Scientist: The target is an ABM domain-containing protein from Pseudomonas: MAIRRPLEHQLLIQSRPGHEAALAELLDRLISAAHQLPGCQSYEVQLPATTSDVWRLRGRWADSASLEAYLELPEQHLLGEIFERHALSLQACIDEAPSLGHTYREAS

The starting nanobody, numbered sequentially along its chain, is: QVQLQESGGGLVQPGGSLRLSCAASGSISRLFAVGWYRQPPGKQREWVATIFYFGLIQYADSVKGRFAISRDNAKNTVYLQMNDLKPEDTAVYYCNAENMRRESWGQGTQVTVSS

Predicted structure:
Amino acid sequence: MAIRRPLEHQLLIQSRPGHEAALAELLDRLISAAHQLPGCQSYEVQLPATTSDVWRLRGRWADSASLEAYLELPEQHLLGEIFERHALSLQACIDEAPSLGHTYREAS
Amino acid sequence: QVQLQESGGGLVQPGGSLRLSCAASGSISRLFAVGWYRQPPGKQREWVATIFYFGLIQYADSVKGRFAISRDNAKNTVYLQMNDLKPEDTAVYYCNAENMRRESWGQGTQVTVSS
């Protein structure tokens, strides 16, 4: 059995003014679906500070197969709706293969 | 950084079809977006089509209804099906991959539409 580090992905979403409730609703649906998957270790949203319109989502996945299952969820289409209707921008950082040795630490 | 290689270009008559392929050296399901750009002779490179990892697809107005972008995650390949080709579609076509901190370009494949 190969020992692999957990994989992390992040989303940065800049909300349109006044769309915060709609964005939160769509993200809740995506996060709820993610939590149903085996291998989801955590999936959290950091709401914007009072002077910011940027939402940060961080998902942690036990292995590469778990992350791929998340990326294949039908609920991924909710990000398309967010991108077109509720966000000024959307960026993603999705981890590379485990052989690249990425290390995760919160508040490091 | 993912490496990209285009293929499928060539010479075709007006009204014809070609399918371009963009093979990636790694998983395309982990790329934020994969897109096609083209550079006509003597002109600036222009955007053609994009597919986002969450399934959204966008096209430039000049190619809507004639071109179709798609992907095969198992083969790490993105395709551009080009139908009803016109002389103004003549260009070097480039594949582009984007993740939050990285952008990669292929070497390009020539498409020539000529009577």

Colleague: All structures and outcomes here come from computational prediction, and no binding has been measured.

Scientist: The first variant changes the binder's Arg30 to Ser and Phe32 to Leu in CDR1, and Phe52 to Tyr in CDR2. On the target, Arg30 contacts Ser64, Glu68 and Ile94, Phe32 covers Leu90 to Ala92, and Phe52 meets Phe83. What happens?

Colleague: The set is predicted to diminish binding sharply, leaving no reliable docking arrangement. A salt bridge and aromatic packing may both suffer, but the causes can't be separated.

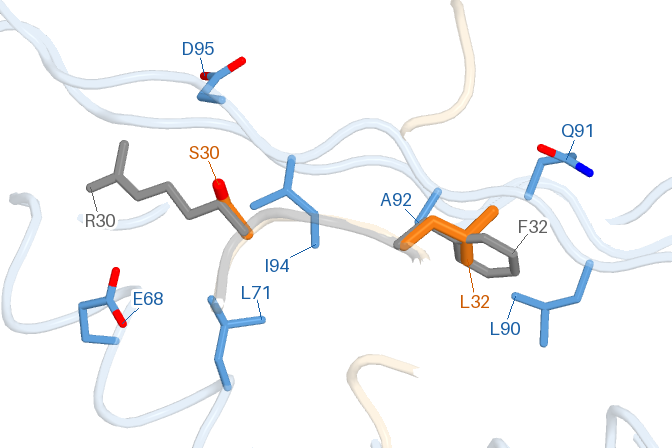
Arg30 to Ser and Phe32 to Leu, overlaid on the earlier pose near target Glu68, Leu90 and Ala92, with old side chains gray, new ones orange and target residues blue. Each close-up shows one of several predicted models, with close polar atoms joined by dashes; only those that persist from model to model count as bonds in the text.

Scientist: What about Ser27 to Arg in CDR1? The serine only grazes the target's Glu68.

Colleague: That is predicted to boost binding, and it becomes the parent sequence. Arg27 forms a salt bridge with target Glu68 and a hydrogen bond to Ser64. Its length and positive charge probably suit this acidic spot on the helix.

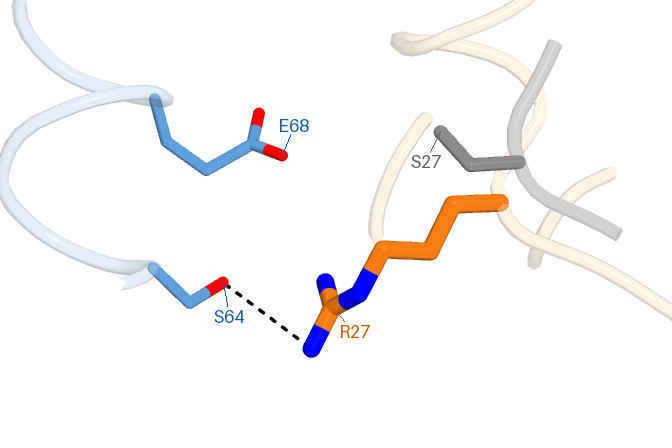
Ser27 to Arg, with target Ser64 and Glu68.

Scientist: Now take Arg30 to Ile, Ala33 to Ser and, in CDR3, Asn99 to Leu. Arg30 touches target Ser64, Leu67, Glu68 and Ile94, Ala33 has no stable contact, and Asn99 hydrogen-bonds to target Glu96.

Colleague: Together they are predicted to diminish binding greatly. The binder shifts, with Ile30 against target Leu71, Leu99 skimming Ile94 and Ser33 still unengaged. Replacing polar bonds with hydrocarbon may be the cost, though binder Tyr53 also loses much of its packing.

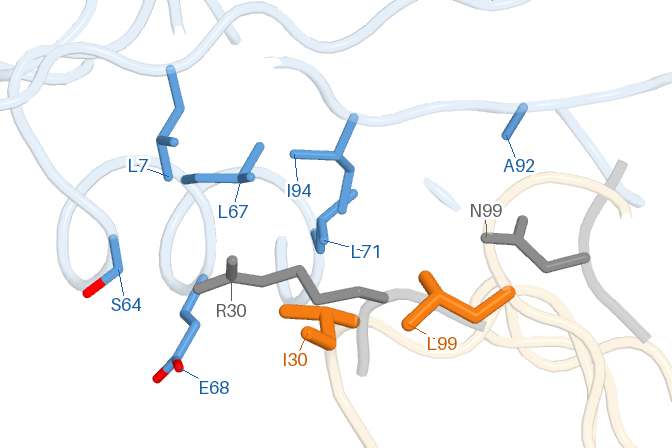
Arg30 to Ile and Asn99 to Leu, with target Glu68, Leu71 and Ile94.

Scientist: In CDR2, Phe54 lies against target Gln76, Leu79, Gly80 and Phe83. How does Phe54 to Tyr fare?

Colleague: It is predicted to diminish binding severely, and the complex has no dependable geometry. Glycine lets a ring sit close to a helix, and this snug, largely nonpolar site may not accommodate a hydroxyl.

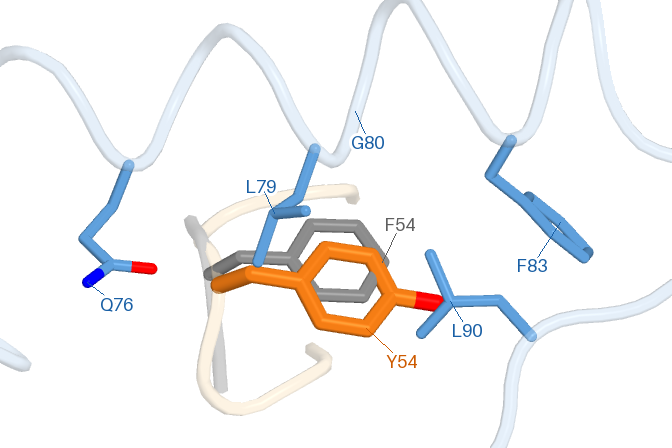
Phe54 to Tyr, with target Gln76, Leu79, Gly80 and Phe83.

Scientist: And Phe32 to His? That ring rests on target Leu90 and Ala92.

Colleague: Here the substitution is predicted to diminish binding by a wide margin. His32 hydrogen-bonds to the backbone of both residues, but the pose moves and binder Tyr53 leaves target Ile94. The new bonds apparently don't repay the loss of a larger hydrophobic ring.

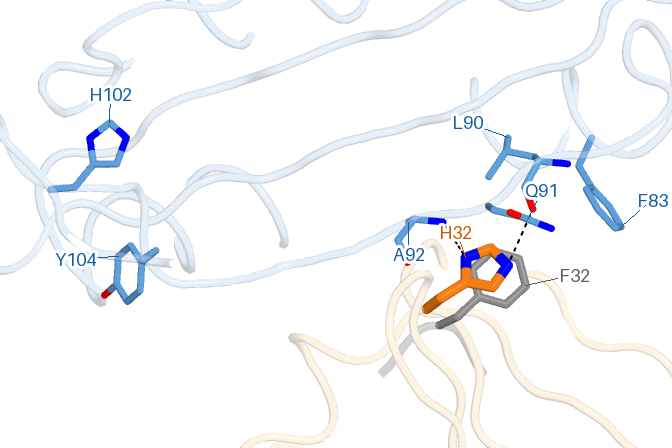
Phe32 to His, with target Leu90, Gln91 and Ala92.

Scientist: Tyr53 in CDR2 sits among target Leu71, Leu79, Ala92 and Ile94. What does Tyr53 to Arg do?

Colleague: It is predicted to diminish binding drastically, with no trustworthy placement of the binder. Burying a charge in that greasy patch between helices and strand is probably expensive.

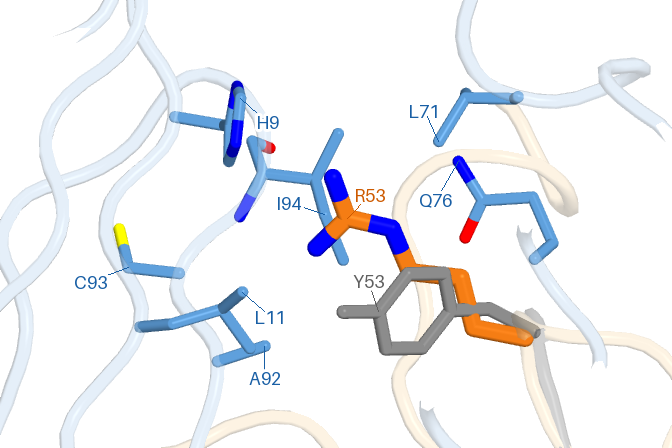
Tyr53 to Arg, overlaid on the earlier pose near target Leu71, Ala92 and Ile94.

Scientist: Consider Arg30 to Leu, Phe52 to Leu and Phe54 to Leu together. Arg30 pairs with target Glu68, while both rings touch target Phe83.

Colleague: This combination is predicted to diminish binding steeply, and no convincing complex emerges. Leucine is hydrophobic but offers neither a charge nor a flat aromatic face, and any of those losses could matter.

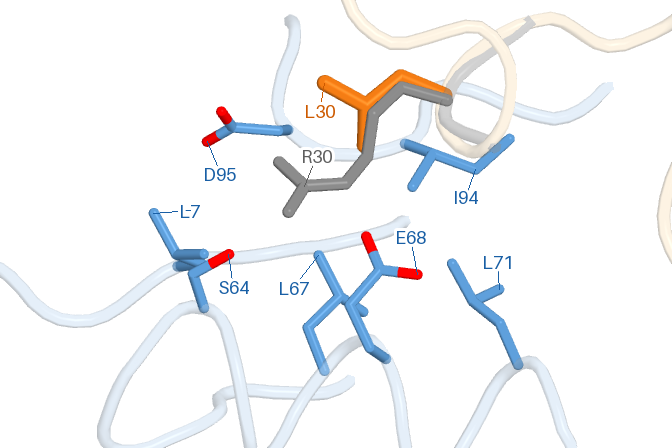
Arg30 to Leu, overlaid on the earlier pose near target Leu67, Glu68 and Ile94.

Scientist: What of Gln58 to Asn in CDR2, with Glu98 to Gln and Met100 to Gln in CDR3? Gln58 brushes target Phe83 and Glu84, Glu98 brushes Tyr104, and Met100 leans on Cys93.

Colleague: Mild as they look, they are predicted to diminish binding heavily, and the docking becomes uncertain. An amide may suit the target's Cys93 less than methionine does, but that substitution isn't isolated.

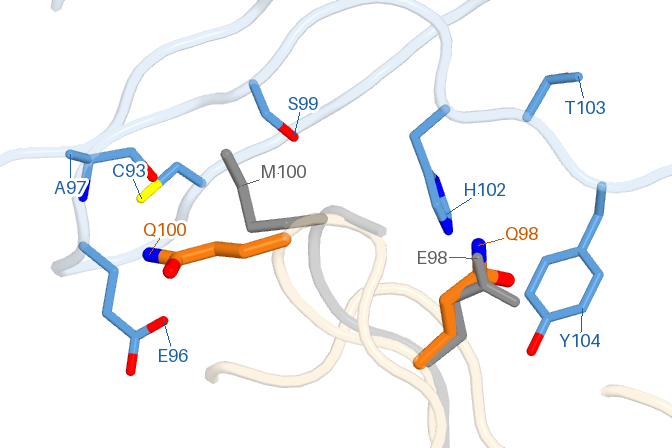
Met100 to Gln and Glu98 to Gln, overlaid on the earlier pose near target Cys93 and Tyr104.

Scientist: Back at the ring beside target Leu79, Gly80 and Phe83, how about Phe54 to Gln?

Colleague: It too is predicted to diminish binding greatly, without a credible pose. Taken with the tyrosine result, this suggests the site dislikes polar groups.

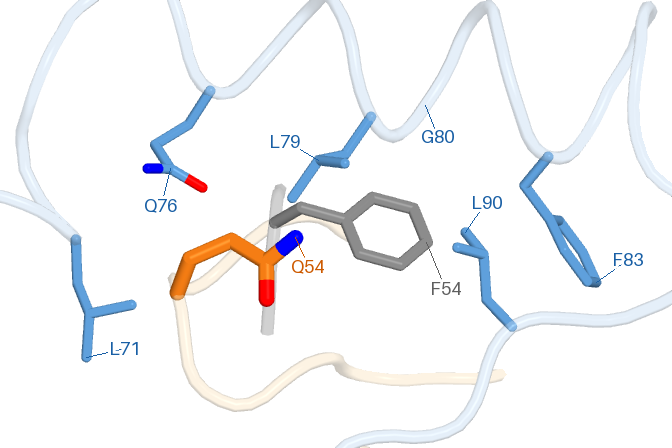
Phe54 to Gln, with target Leu79, Gly80 and Phe83.

Scientist: And Phe32 to Leu alone, where the ring covers target Leu90 and Ala92?

Colleague: That substitution is predicted to diminish binding sharply. Leu32 reaches only Ala92, the binder moves, and its Tyr53 loses target Ala92 and Ile94. Since histidine also does poorly, phenylalanine's size and hydrophobicity may together hold this pose.

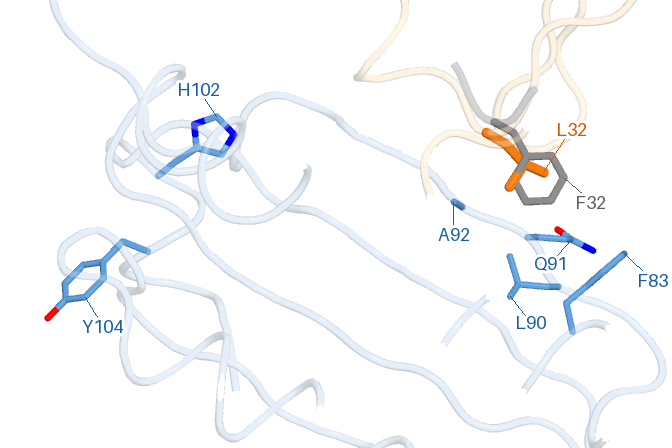
Phe32 to Leu, with target Leu90, Gln91 and Ala92.

Scientist: Arg101 in CDR3 makes only glancing contact with the target's Leu100, Gly101 and His102. What comes of Arg101 to Tyr?

Colleague: It is predicted to boost binding and joins the parent sequence. In an adjusted pose, Tyr101 nestles against target Cys93, Ala97, Pro98 and Tyr104, while binder Met100 gains target Leu12 and Gln91. A ring probably fits those proline and aromatic surfaces better than a flexible, charged chain.

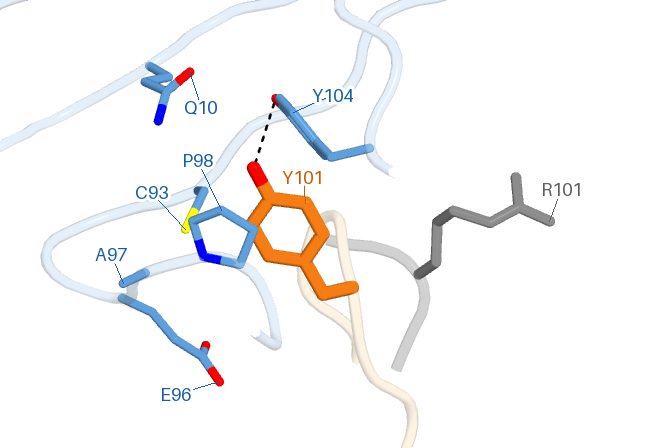
Arg101 to Tyr, with the old binder overlaid on the new pose near target Cys93, Pro98 and Tyr104.

Scientist: Does Glu103 to Asp matter? That CDR3 residue has no lasting target contact.

Colleague: The shorter acid is predicted to diminish binding. Asp103 makes no stable contact either, but the pose shifts, and binder Met100 loses target Leu12 and its backbone hydrogen bond to Ala92. The effect looks indirect, perhaps through loop shape.

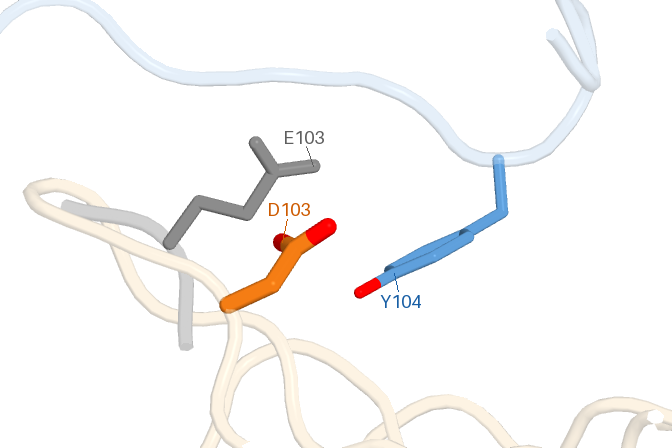
Glu103 to Asp, with target Tyr104.

Scientist: Leu56 in CDR2 touches target Gly80, Phe83 and Glu84. What about Leu56 to Ile?

Colleague: Despite their similarity, the swap is predicted to diminish binding strongly. Ile56 keeps Gly80 and Phe83 but misses Glu84, and the binder's Ser29, Arg30 and Tyr53 lose contacts too. Branching nearer the backbone may alter how it sits against the helix.

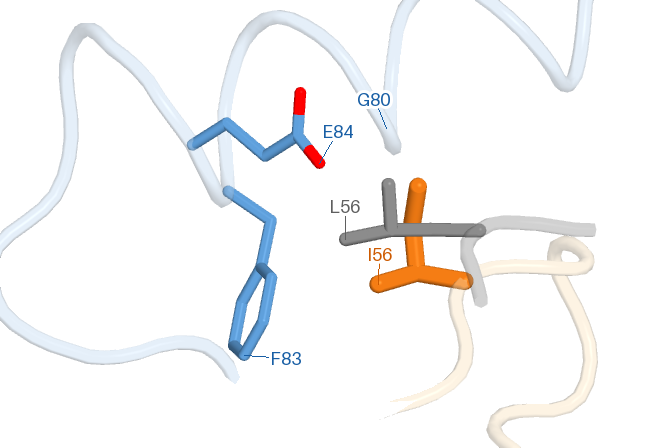
Leu56 to Ile, with target Gly80, Phe83 and Glu84.

Scientist: Ser29 in CDR1 hydrogen-bonds to target Glu68. How does Ser29 to Ile turn out?

Colleague: On this parent sequence, it is predicted to diminish binding greatly. Ile29 finds no stable partner and the binder shifts. Arg27 loses target Glu68, while Arg30 trades target Ser64 and Leu67 for Glu72. The new contacts seem insufficient to replace the old polar network.

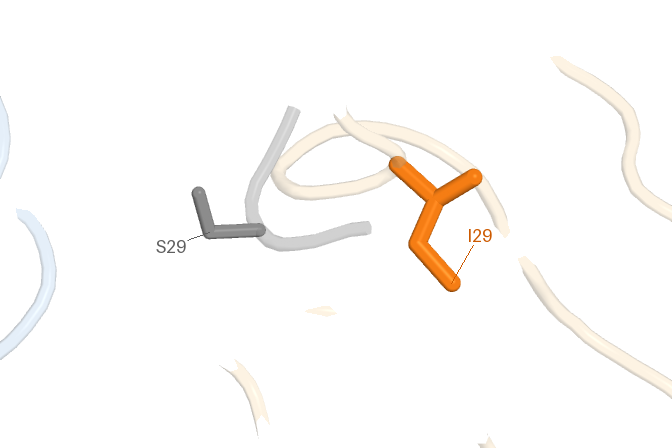
Ser29 to Ile, with the old binder overlaid on the new pose and no target residue close enough to draw.

Scientist: Next come Phe52 to Ser, Tyr53 to Arg and Phe54 to Leu. Those rings cover a target patch including Leu71, Leu79, Phe83 and Ile94.

Colleague: They are predicted to diminish binding severely, and the binder finds no reliable position. Stripping CDR2 of its aromatics probably removes the hydrophobic center of the interface, and Tyr53 to Arg is already damaging alone.

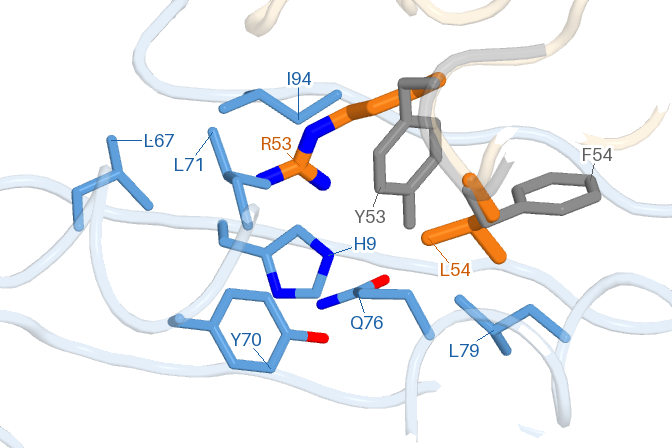
Phe54 to Leu and Tyr53 to Arg, overlaid on the earlier pose near target Leu71, Leu79 and Ile94.

Scientist: Suppose Ser29 to Ile and Glu103 to Asp come with Leu31 to Tyr in CDR1. Ser29 bonds to target Glu68, and the other two lack stable contacts.

Colleague: The trio is predicted to boost binding, and all three enter the parent sequence. Tyr31 lies against target Leu67, Leu71, Ile94 and Asp95, Asp103 meets target Arg105, and Ile29 stays unengaged. Binder Arg27 gives up target Glu68, and Arg30 pairs with Glu72. The added aromatic packing may offset two substitutions that are unfavorable singly, but Tyr31 never appears alone, so the gain belongs to the combination.

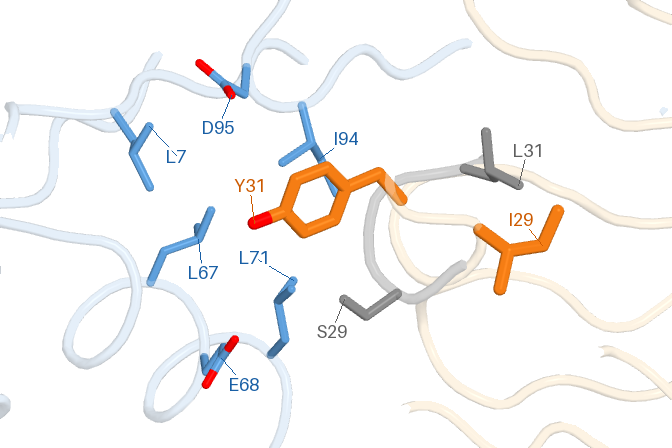
Leu31 to Tyr and Ser29 to Ile, with target Leu67, Leu71, Ile94 and Asp95.

Scientist: Arg30 now has that salt bridge to target Glu72 and a hydrogen bond to Leu71's backbone. What does Arg30 to Leu do by itself?

Colleague: It is predicted to diminish binding steeply. Leu30 settles against target Leu67 and Ile94, the pose changes, and binder Tyr31 loses target Leu67 and Leu71. Arginine's polar bonds probably anchor CDR1, while leucine may compete for the tyrosine's site.

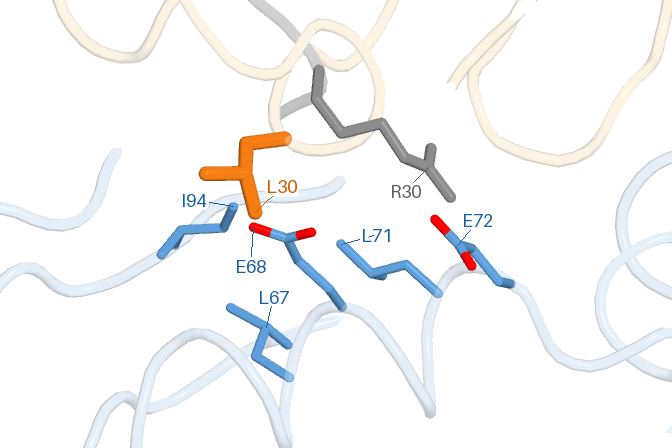
Arg30 to Leu, with target Leu67, Leu71, Glu72 and Ile94.

Scientist: How about Leu56 to Arg, Asn99 to Asp and Tyr101 to Ser? Leu56 touches target Gly80, Phe83 and Glu84, Asn99 bonds to Glu96, and Tyr101 bonds to Gln10 while covering Pro98 and its surroundings.

Colleague: Collectively they are predicted to diminish binding greatly. In a shifted pose, Arg56 gains a salt bridge to target Glu84, but Asp99 sits near the like-charged target Asp95, and Ser101 loses the ring's contacts. Repulsion and lost packing plausibly outweigh the new pairing, though their shares are unknown.

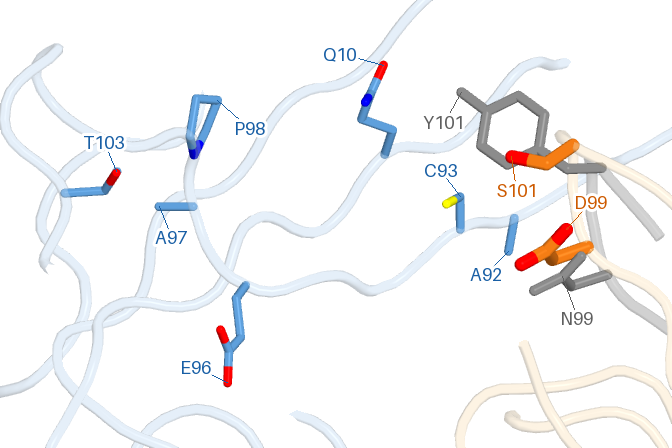
Tyr101 to Ser and Asn99 to Asp, with target Gln10, Cys93, Glu96 and Pro98.

Scientist: And Asn99 to Ser, given its hydrogen bond to target Glu96?

Colleague: That is predicted to leave binding essentially unchanged, so the parent sequence keeps Asn99. Ser99 makes the same bond, suggesting that a small neutral donor is enough.

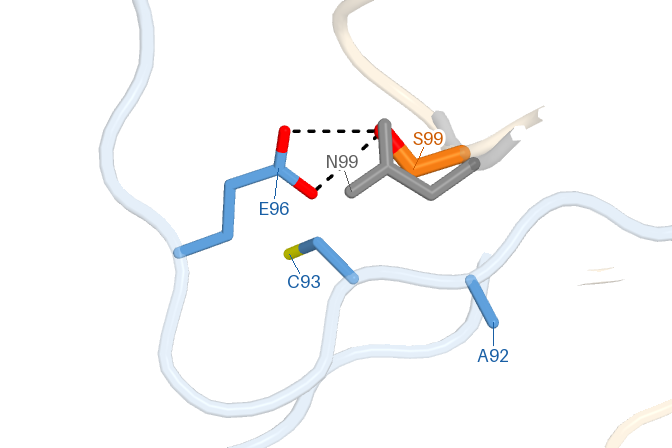
Asn99 to Ser, with target Ala92, Cys93 and Glu96.

Scientist: Which design comes out best overall?

Colleague: It carries Ser27 to Arg, Ser29 to Ile, Leu31 to Tyr, Arg101 to Tyr and Glu103 to Asp. It has a confidently modelled interface and is predicted to bind far better than the start: QVQLQESGGGLVQPGGSLRLSCAASGRIIRYFAVGWYRQPPGKQREWVATIFYFGLIQYADSVKGRFAISRDNAKNTVYLQMNDLKPEDTAVYYCNAENMYRDSWGQGTQVTVSS

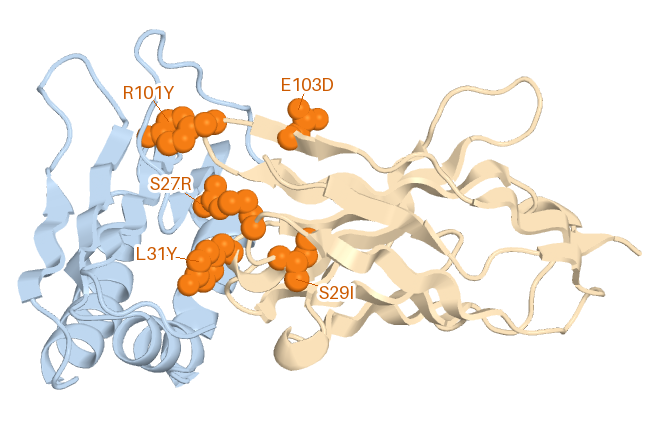
The whole final complex, with the target pale blue, the binder pale orange and side chains that differ from the start as orange spheres.

Scientist: So what does this target want from a binder?

Colleague: The predictions favor aromatic coverage of its hydrophobic surface. Binder Tyr31 and Tyr53 share target Leu71 and Ile94, while Phe52, Phe54 and Leu56 cover the helix around target Gly80 and Phe83. In CDR3, Met100 runs along the target strand, bonding to Ala92's backbone, and Tyr101 lies beside target Pro98 and Tyr104.

Around the edge, they favor partners for the target's acids: binder Arg30 for Glu72, Gln58 for Glu84, and Arg27, Arg102 and a small neutral donor at 99 for Glu96.

They disfavor charge at binder position 53, polar groups at 54, isoleucine at 56, leucine at 30 and, less certainly, an acid at 99. Phe32 also resists replacement in the earlier pose, though it isn't among the final design's main contacts. Ile29 and Asp103 are favored only as part of the combination with Tyr31, so avoid introducing either alone.